Side-chain replacements in a minibinder against a Fictibacillus DUF3993 protein

Target, a DUF3993 domain-containing protein from Fictibacillus: MRYYATSFLIVMLAIFASPSPLTESSVMKETSFAEQSAQAEEVSLTKAKALQLSQEFINKLQTKTDSQYRVKDYSSKSELIKDVRHVASKQMASDYVNGLFEEKKGKLYVVPTDLPPWVEKGQNFELKKLSESSYHLVQHNKSDLYGEYSITLGFEKVNSHWVITFASIS

Starting minibinder, 77 residues: SNLTLAEIVAEIPEIVEEGGGFAPEPTRRFTAGLSIPQLKALVRWHKRMAKNAVDDEDEKLNQDLHRAAEEALAAKQ

Folding the sequences together gives this model.
Amino acid sequence: MRYYATSFLIVMLAIFASPSPLTESSVMKETSFAEQSAQAEEVSLTKAKALQLSQEFINKLQTKTDSQYRVKDYSSKSELIKDVRHVASKQMASDYVNGLFEEKKGKLYVVPTDLPPWVEKGQNFELKKLSESSYHLVQHNKSDLYGEYSITLGFEKVNSHWVITFASIS
Amino acid sequence: SNLTLAEIVAEIPEIVEEGGGFAPEPTRRFTAGLSIPQLKALVRWHKRMAKNAVDDEDEKLNQDLHRAAEEALAAKQ
């Protein structure tokens, strides 16, 4: 166990010197490149990932619900918020759960109201980079329910993963 | 009337309970009194509840209520 962890790190560093007669540098270069490639993949937000997170967020709010509007798989807002926080900030998750659900006598219920306007799968959108840890998704839509609207989702990187931090509809 | 979706939806369980399930005529009478915006909201609600139903019985009930709301909407357009 300790040997493999130590050997892994040393091997990765030994790949650096590819054109040099010093073989140790070649191994260090290759090791550093592999680590850098893994880091680069976790740093940037792709359009596919942004869309996936947006759809996962709204799908988590479409809970299995009985004919008395009781939610099957959660008994409190806190339980649902905890699940939604896998793809959203605490504030974002809390705002949407508070708007769409009501907790009564230890049971969770769906409030009969329309879902808010959201990112539509299959429609074009822009993904704007603001920084290495911040992106905006912008989509312009037209729907029968909401007419023409634009939605902006804010994404921030938290502990090596991306979450939705706000939605703005206009 | 100016009923919200929540107020409209609160009436439907009572109609269903009194009818022993989906009750076409009481439902039609109720939905005939709703406005076009109210009916559009009700159509969307029952479509969503059918999709998210816990079992086949609840799915069918919401499909029937969805169809009733669609029919009432079509009658006003």

The site consists mostly of target loops. One stretch runs from Q62 to K72 and includes Y69. Another runs from the strand residue V110 to L115, and L145 adds a further contact. The binder faces them with helices 1, 3 and 4 and the loop after helix 3.

All structures and binding outcomes here are computed, and none has been measured. Each trial is compared with the baseline, the best design up to that point. Replacements are always in the binder.

1. What does V54K do in the binder's loop, where valine rests against target K64, T65, D66 and K72? Result: The variant ranks worse and is set aside. Lysine makes a backbone hydrogen bond with T65 but packs only against D66. Lost packing, or a positive charge near two target lysines, may be the cost.

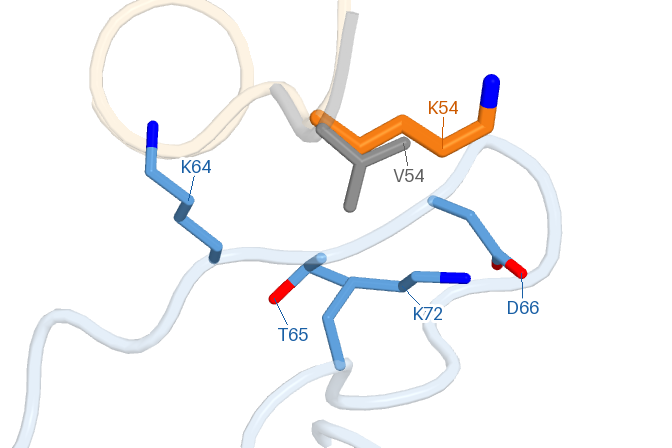
V54K beside target K64, T65, D66 and K72, with the old side chain gray, the new one orange and target residues blue. Each close-up shows one of several predicted models, with close polar atoms joined by dashes; the text goes by what most predictions agree on, which may be fewer bonds.

2. How does L5Y fare in helix 1, where leucine touches target P112 and T113? Result: It is predicted to impair binding severely, so leucine stays. The binder adopts a different pose, with tyrosine against V111 and T113. The ring may be too bulky for the original arrangement.

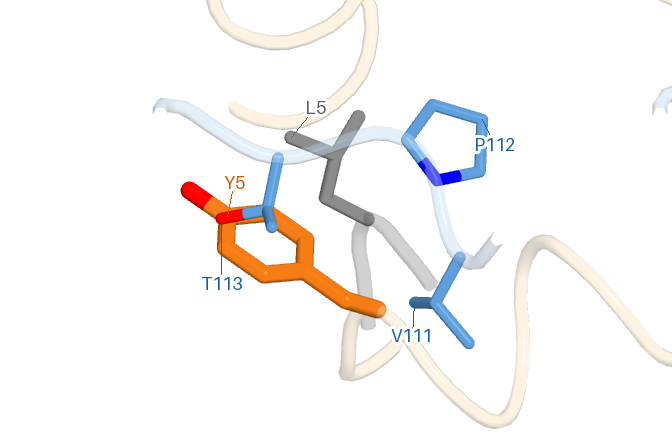
L5Y near target V111, P112 and T113, with the old binder laid onto the new pose.

3. What follows from A6M+R48N? A6 in helix 1 touches target P112, while R48 in helix 3 hydrogen-bonds to the target's T113 backbone and lies against L115. Result: The pair ranks far worse and is dropped. No reliable pose emerges, so new contacts cannot be assigned. Crowding at P112 or the loss of arginine's reach could each be responsible.

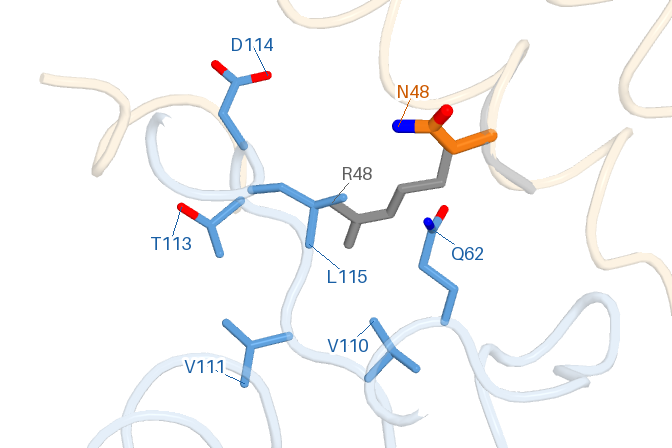
R48N laid onto the earlier pose, near target Q62, T113, D114 and L115.

4. What about R48L+A53I, which replaces the same arginine together with a loop alanine that only grazes target T65? Result: This is computed to be highly unfavorable, and the baseline stands. Again the binder cannot be placed with confidence. Leucine cannot supply arginine's side-chain hydrogen bond, and both pairs cast suspicion on losing R48, although neither isolates it.

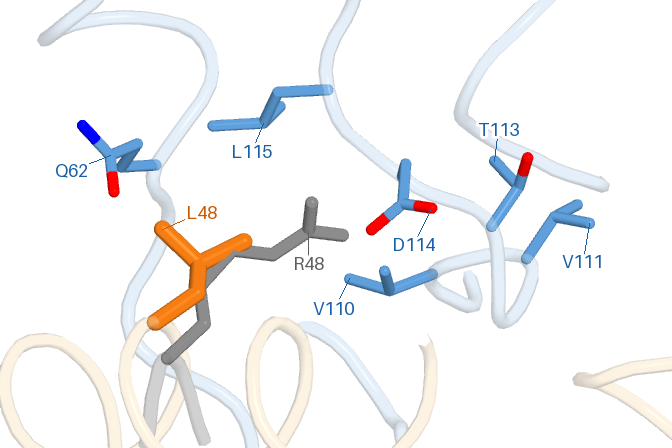
R48L laid onto the earlier pose, near target Q62, T113, D114 and L115.

5. Does N52L matter in helix 3, where asparagine contacts target Q62 and T63 and forms a backbone-to-backbone hydrogen bond with T65? Result: The replacement is predicted to improve binding and enters the baseline. Leucine keeps the same contacts, and binder W45 gains a hydrogen bond to target Y69. The benefit may be indirect, since the local contacts do not explain it.

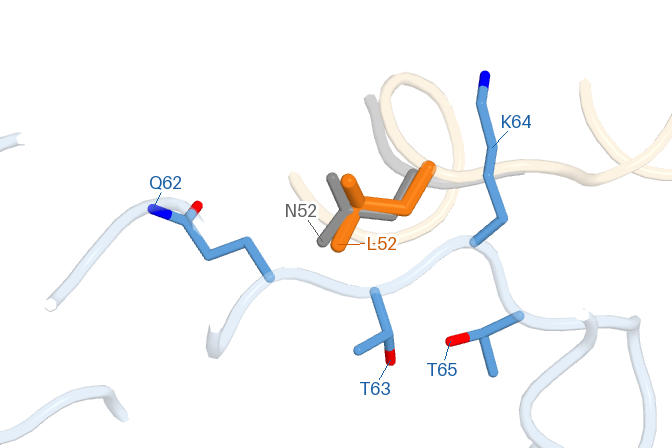
N52L beside target Q62, T63, K64 and T65.

6. What happens with V54G+D58A? V54 lies against target K64, T65, D66 and K72, and D58 in helix 4 touches target S67 and hydrogen-bonds to its backbone. Result: The pair ranks better, and both replacements carry forward. G54 forms a backbone hydrogen bond with T65, and A58 sits against D66 and S67. Binder D55 gains a salt bridge to K72, N62 a hydrogen bond to Y69 and W45 a contact with V111, while L52 leaves T63. Removing a negative charge near target D66 may help, but this trial cannot separate the two replacements.

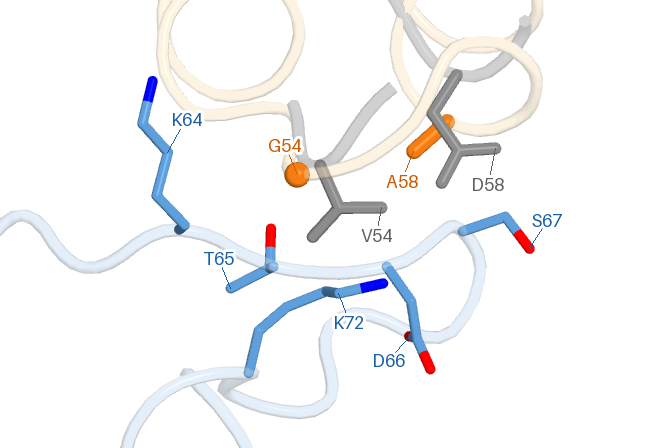
V54G+D58A beside target K64, T65, D66, S67 and K72.

7. How does L5Y behave on this baseline, where leucine still meets target P112 and T113? Result: It is predicted to destabilize the complex and is not kept. Tyrosine touches both residues, but binder A6 loses its contact with P112. The larger ring plausibly holds helix 1 away from the target.

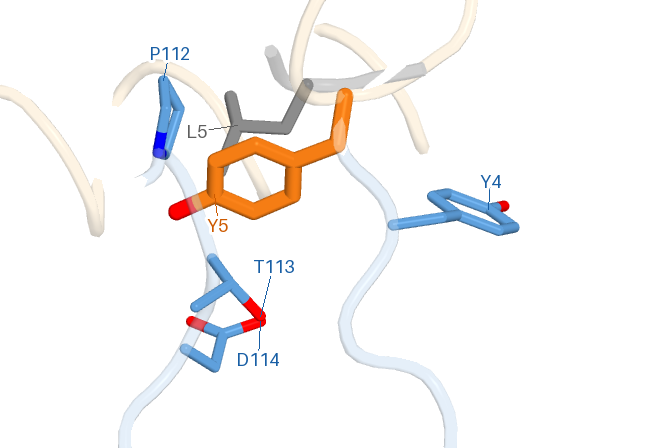
L5Y near target Y4, P112, T113 and D114, with the old binder laid onto the new pose.

8. What is the effect of V9I, at a helix 1 valine that contacts target Y69 and P112? Result: The ranking is essentially unchanged, and valine remains. Isoleucine meets the same two residues, so its extra carbon seems to fit without adding anything useful.

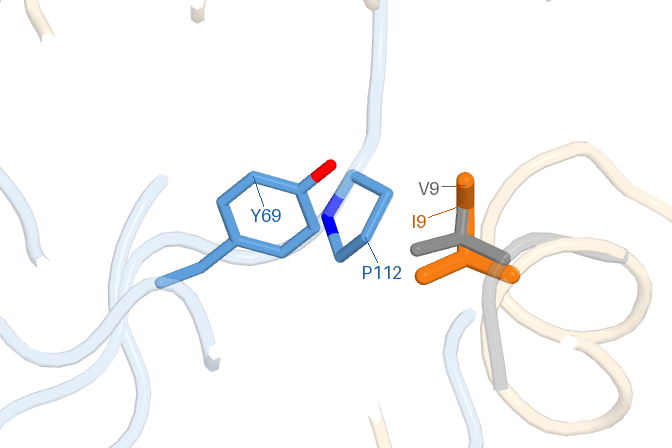
V9I near target Y69 and P112, with the old binder laid onto the new pose.

9. What if G54V restores the loop valine, where glycine makes only a backbone hydrogen bond with target T65? Result: The variant ranks about level, so glycine stays. Valine keeps that bond and touches T65, D66 and K72, while binder D55 loses its salt bridge. Because undoing V54G makes little difference, D58A probably supplies the gain in trial 6.

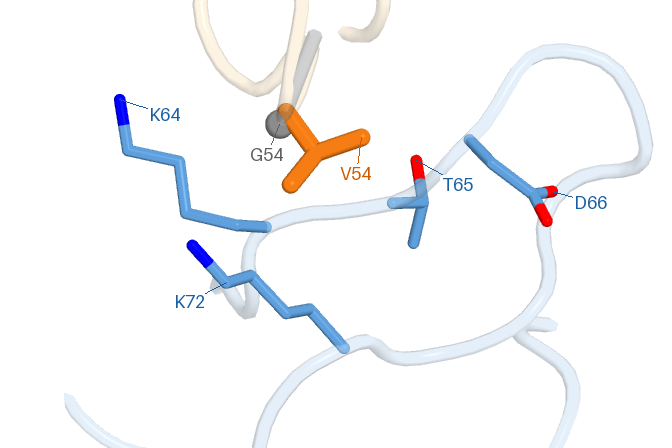
G54V beside target K64, T65, D66 and K72.

10. How does L5W change things at the leucine lying against target P112 and T113? Result: Tryptophan is computed to be unfavorable and is discarded. It retains both contacts and also reaches D114, so lost contacts do not explain the outcome. Taken with tyrosine, it suggests that large aromatic rings fit poorly here.

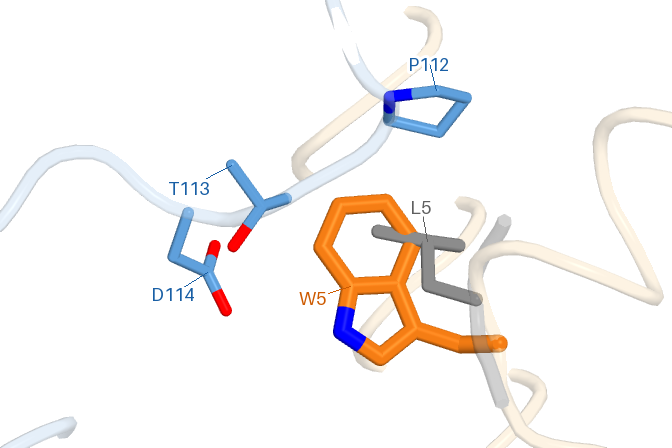
L5W near target P112, T113 and D114, with the old binder laid onto the new pose.

11. What comes of R48L+G54W? The arginine engages target T113 and L115, and the glycine bonds to the T65 backbone. Result: The pair ranks worse, leaving the baseline in place. The pose shifts, and L48 merely brushes target Q62. W54 keeps the backbone bond and spreads over T65, D66, R70 and K72, while binder D55 loses its salt bridge. The missing arginine contacts are a likely cause, though tryptophan may contribute.

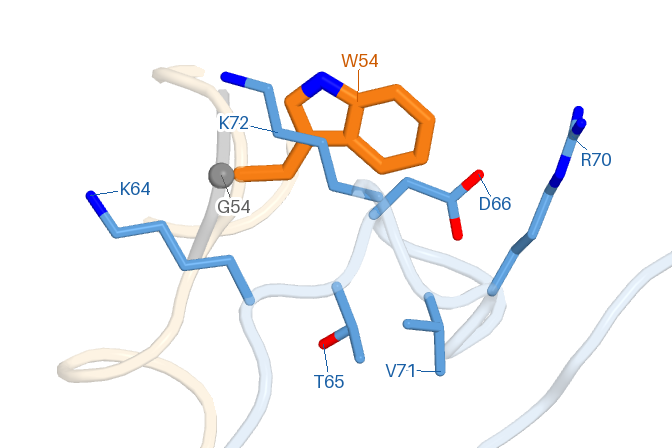
G54W near target T65, D66, R70 and K72, with the old binder laid onto the new pose.

12. Does M49I make a difference in helix 3, where methionine now leans on target Y69? Result: Predicted binding is about the same, and methionine is retained. Isoleucine also contacts Y69, as binder I15 now does, while W45 loses target V111. These small changes may cancel out.

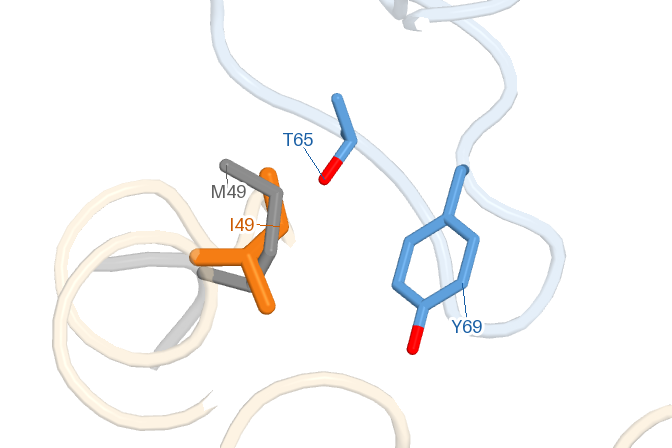
M49I beside target T65 and Y69.

13. How does L5R+M49F rank, replacing the leucine on target P112 and T113 and the methionine on Y69? Result: It is predicted to destabilize the complex greatly and is rejected. In a shifted pose, R5 forms a salt bridge with D114, and F49 touches T65, Y69 and V110. However, binder A6 loses P112, V9 loses Y69 and D55 loses K72. Either replacement could drive the shift, which appears to cost more than the new contacts return.

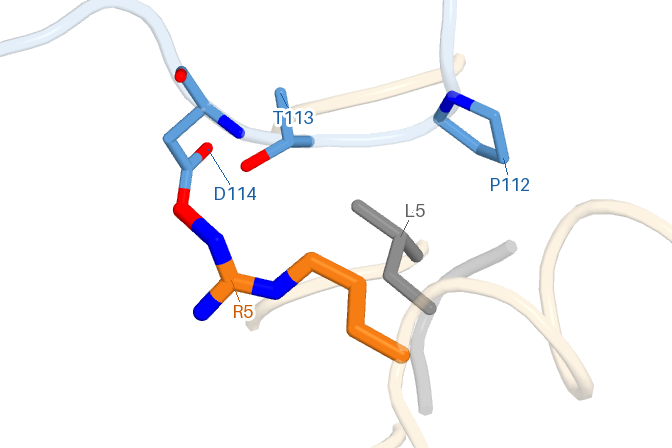
L5R beside target P112, T113 and D114.

14. What does L52N+G54A do? Both old residues make backbone hydrogen bonds with target T65, and L52 also touches Q62. Result: The pair is computed to be roughly neutral and is not adopted. Those contacts persist, A54 adds packing against K64, T65 and K72, and binder D55 loses its salt bridge. Alanine may offset the loss of leucine, or leucine may matter less here than in trial 5.

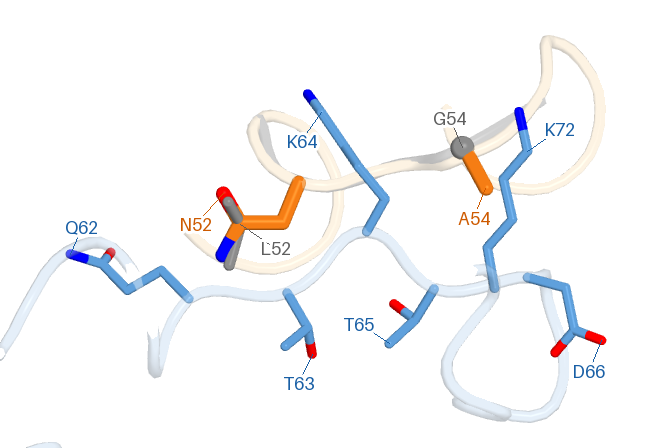
L52N+G54A near target Q62, K64, T65 and K72, with the old binder laid onto the new pose.

15. What about P13L, at a helix 1 proline with no consistent target contact? Result: The replacement is predicted to stabilize the complex and joins the baseline. Leucine reaches target Y69, adding nonpolar packing around its ring. Removing proline, which lacks a backbone amide hydrogen, may also steady the helix.

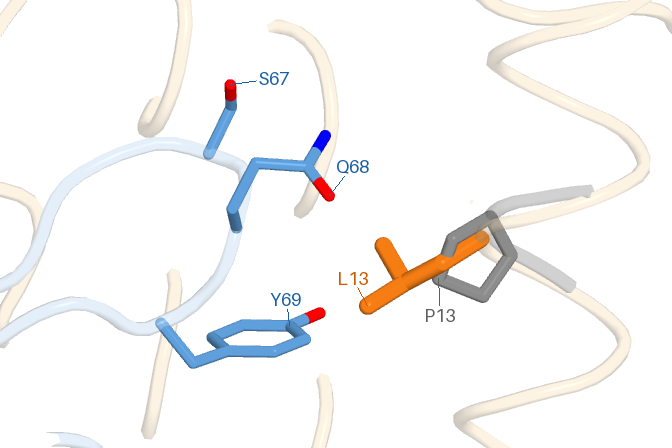
P13L near target S67, Q68 and Y69, with the old binder laid onto the new pose.

16. How does D55S fare, at the loop aspartate that forms a salt bridge with target K72? Result: The ranking hardly moves, and aspartate stays. Serine makes no lasting target contact, but the backbone of binder G54 gains a hydrogen bond to K72. That bond may compensate, or the salt bridge may be worth little.

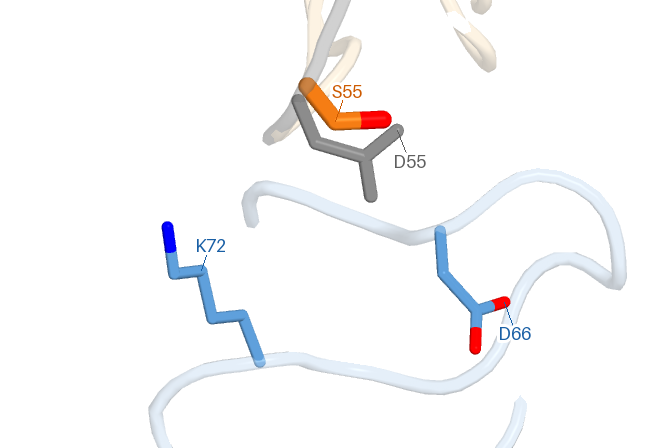
D55S beside target D66 and K72.

17. What follows from V9W+R44H? V9 touches target Y69 and P112, while R44 in helix 3 forms a salt bridge with target D114 and contacts L145. Result: The pair is predicted to impair binding sharply, and neither replacement is kept. W9 retains valine's partners, but H44 keeps only L145. Binder A6, L13 and W45 lose P112, Y69 and V111, respectively. Crowding by tryptophan and loss of the charge pair are both plausible causes.

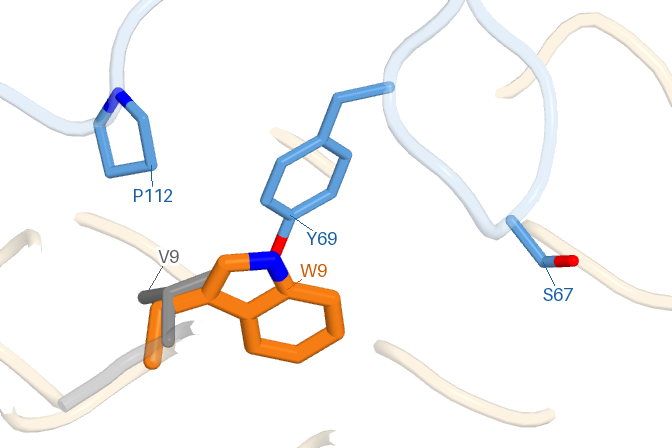
V9W beside target S67, Y69 and P112.

The best design overall carries P13L+N52L+V54G+D58A. It ranks far better than the start, and its interface is predicted with confidence.

Final sequence: SNLTLAEIVAEILEIVEEGGGFAPEPTRRFTAGLSIPQLKALVRWHKRMAKLAGDDEAEKLNQDLHRAAEEALAAKQ

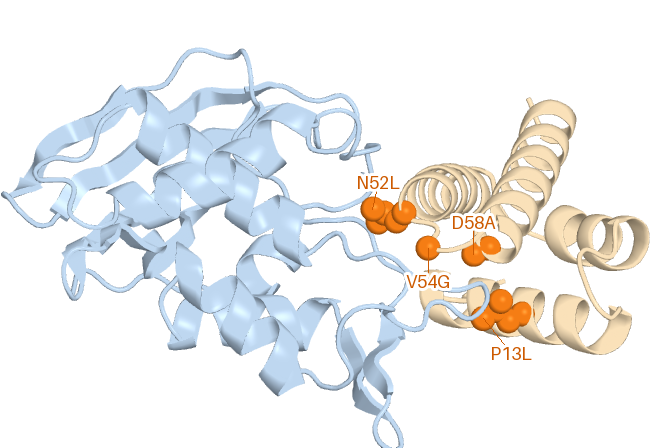
The whole final complex, with the target pale blue, the binder pale orange and side chains that differ from the start as orange spheres.

For this target, the predictions favor a closely fitted nonpolar surface over Y69 and P112. Binder helix 1 supplies L5, A6, V9 and L13, with leucine preferred at 5 and 13 and either valine or isoleucine at 9. Helix 3 adds W45 and methionine or isoleucine at 49. Binder W45, H46 and N62 hydrogen-bond to Y69 in the final model, though none is varied.

The predictions also favor keeping binder R44 for target D114 and R48 for the T113 backbone, on evidence from paired replacements only. Near target D66 and S67, alanine appears preferable to aspartate at binder position 58. Positions 52 and 54 hold T65 through their backbones and allow some freedom: leucine at 52 is favorable in at least one setting, and glycine, valine and apparently alanine all serve at 54. The D55 salt bridge seems optional.

The predictions argue against large aromatic rings at position 5, lysine at 54 and combinations that remove either arginine. Bulky replacements at 6 and 9 and the pair L5R+M49F also deserve caution, since a new contact appears to be of little use when it displaces the packing around it.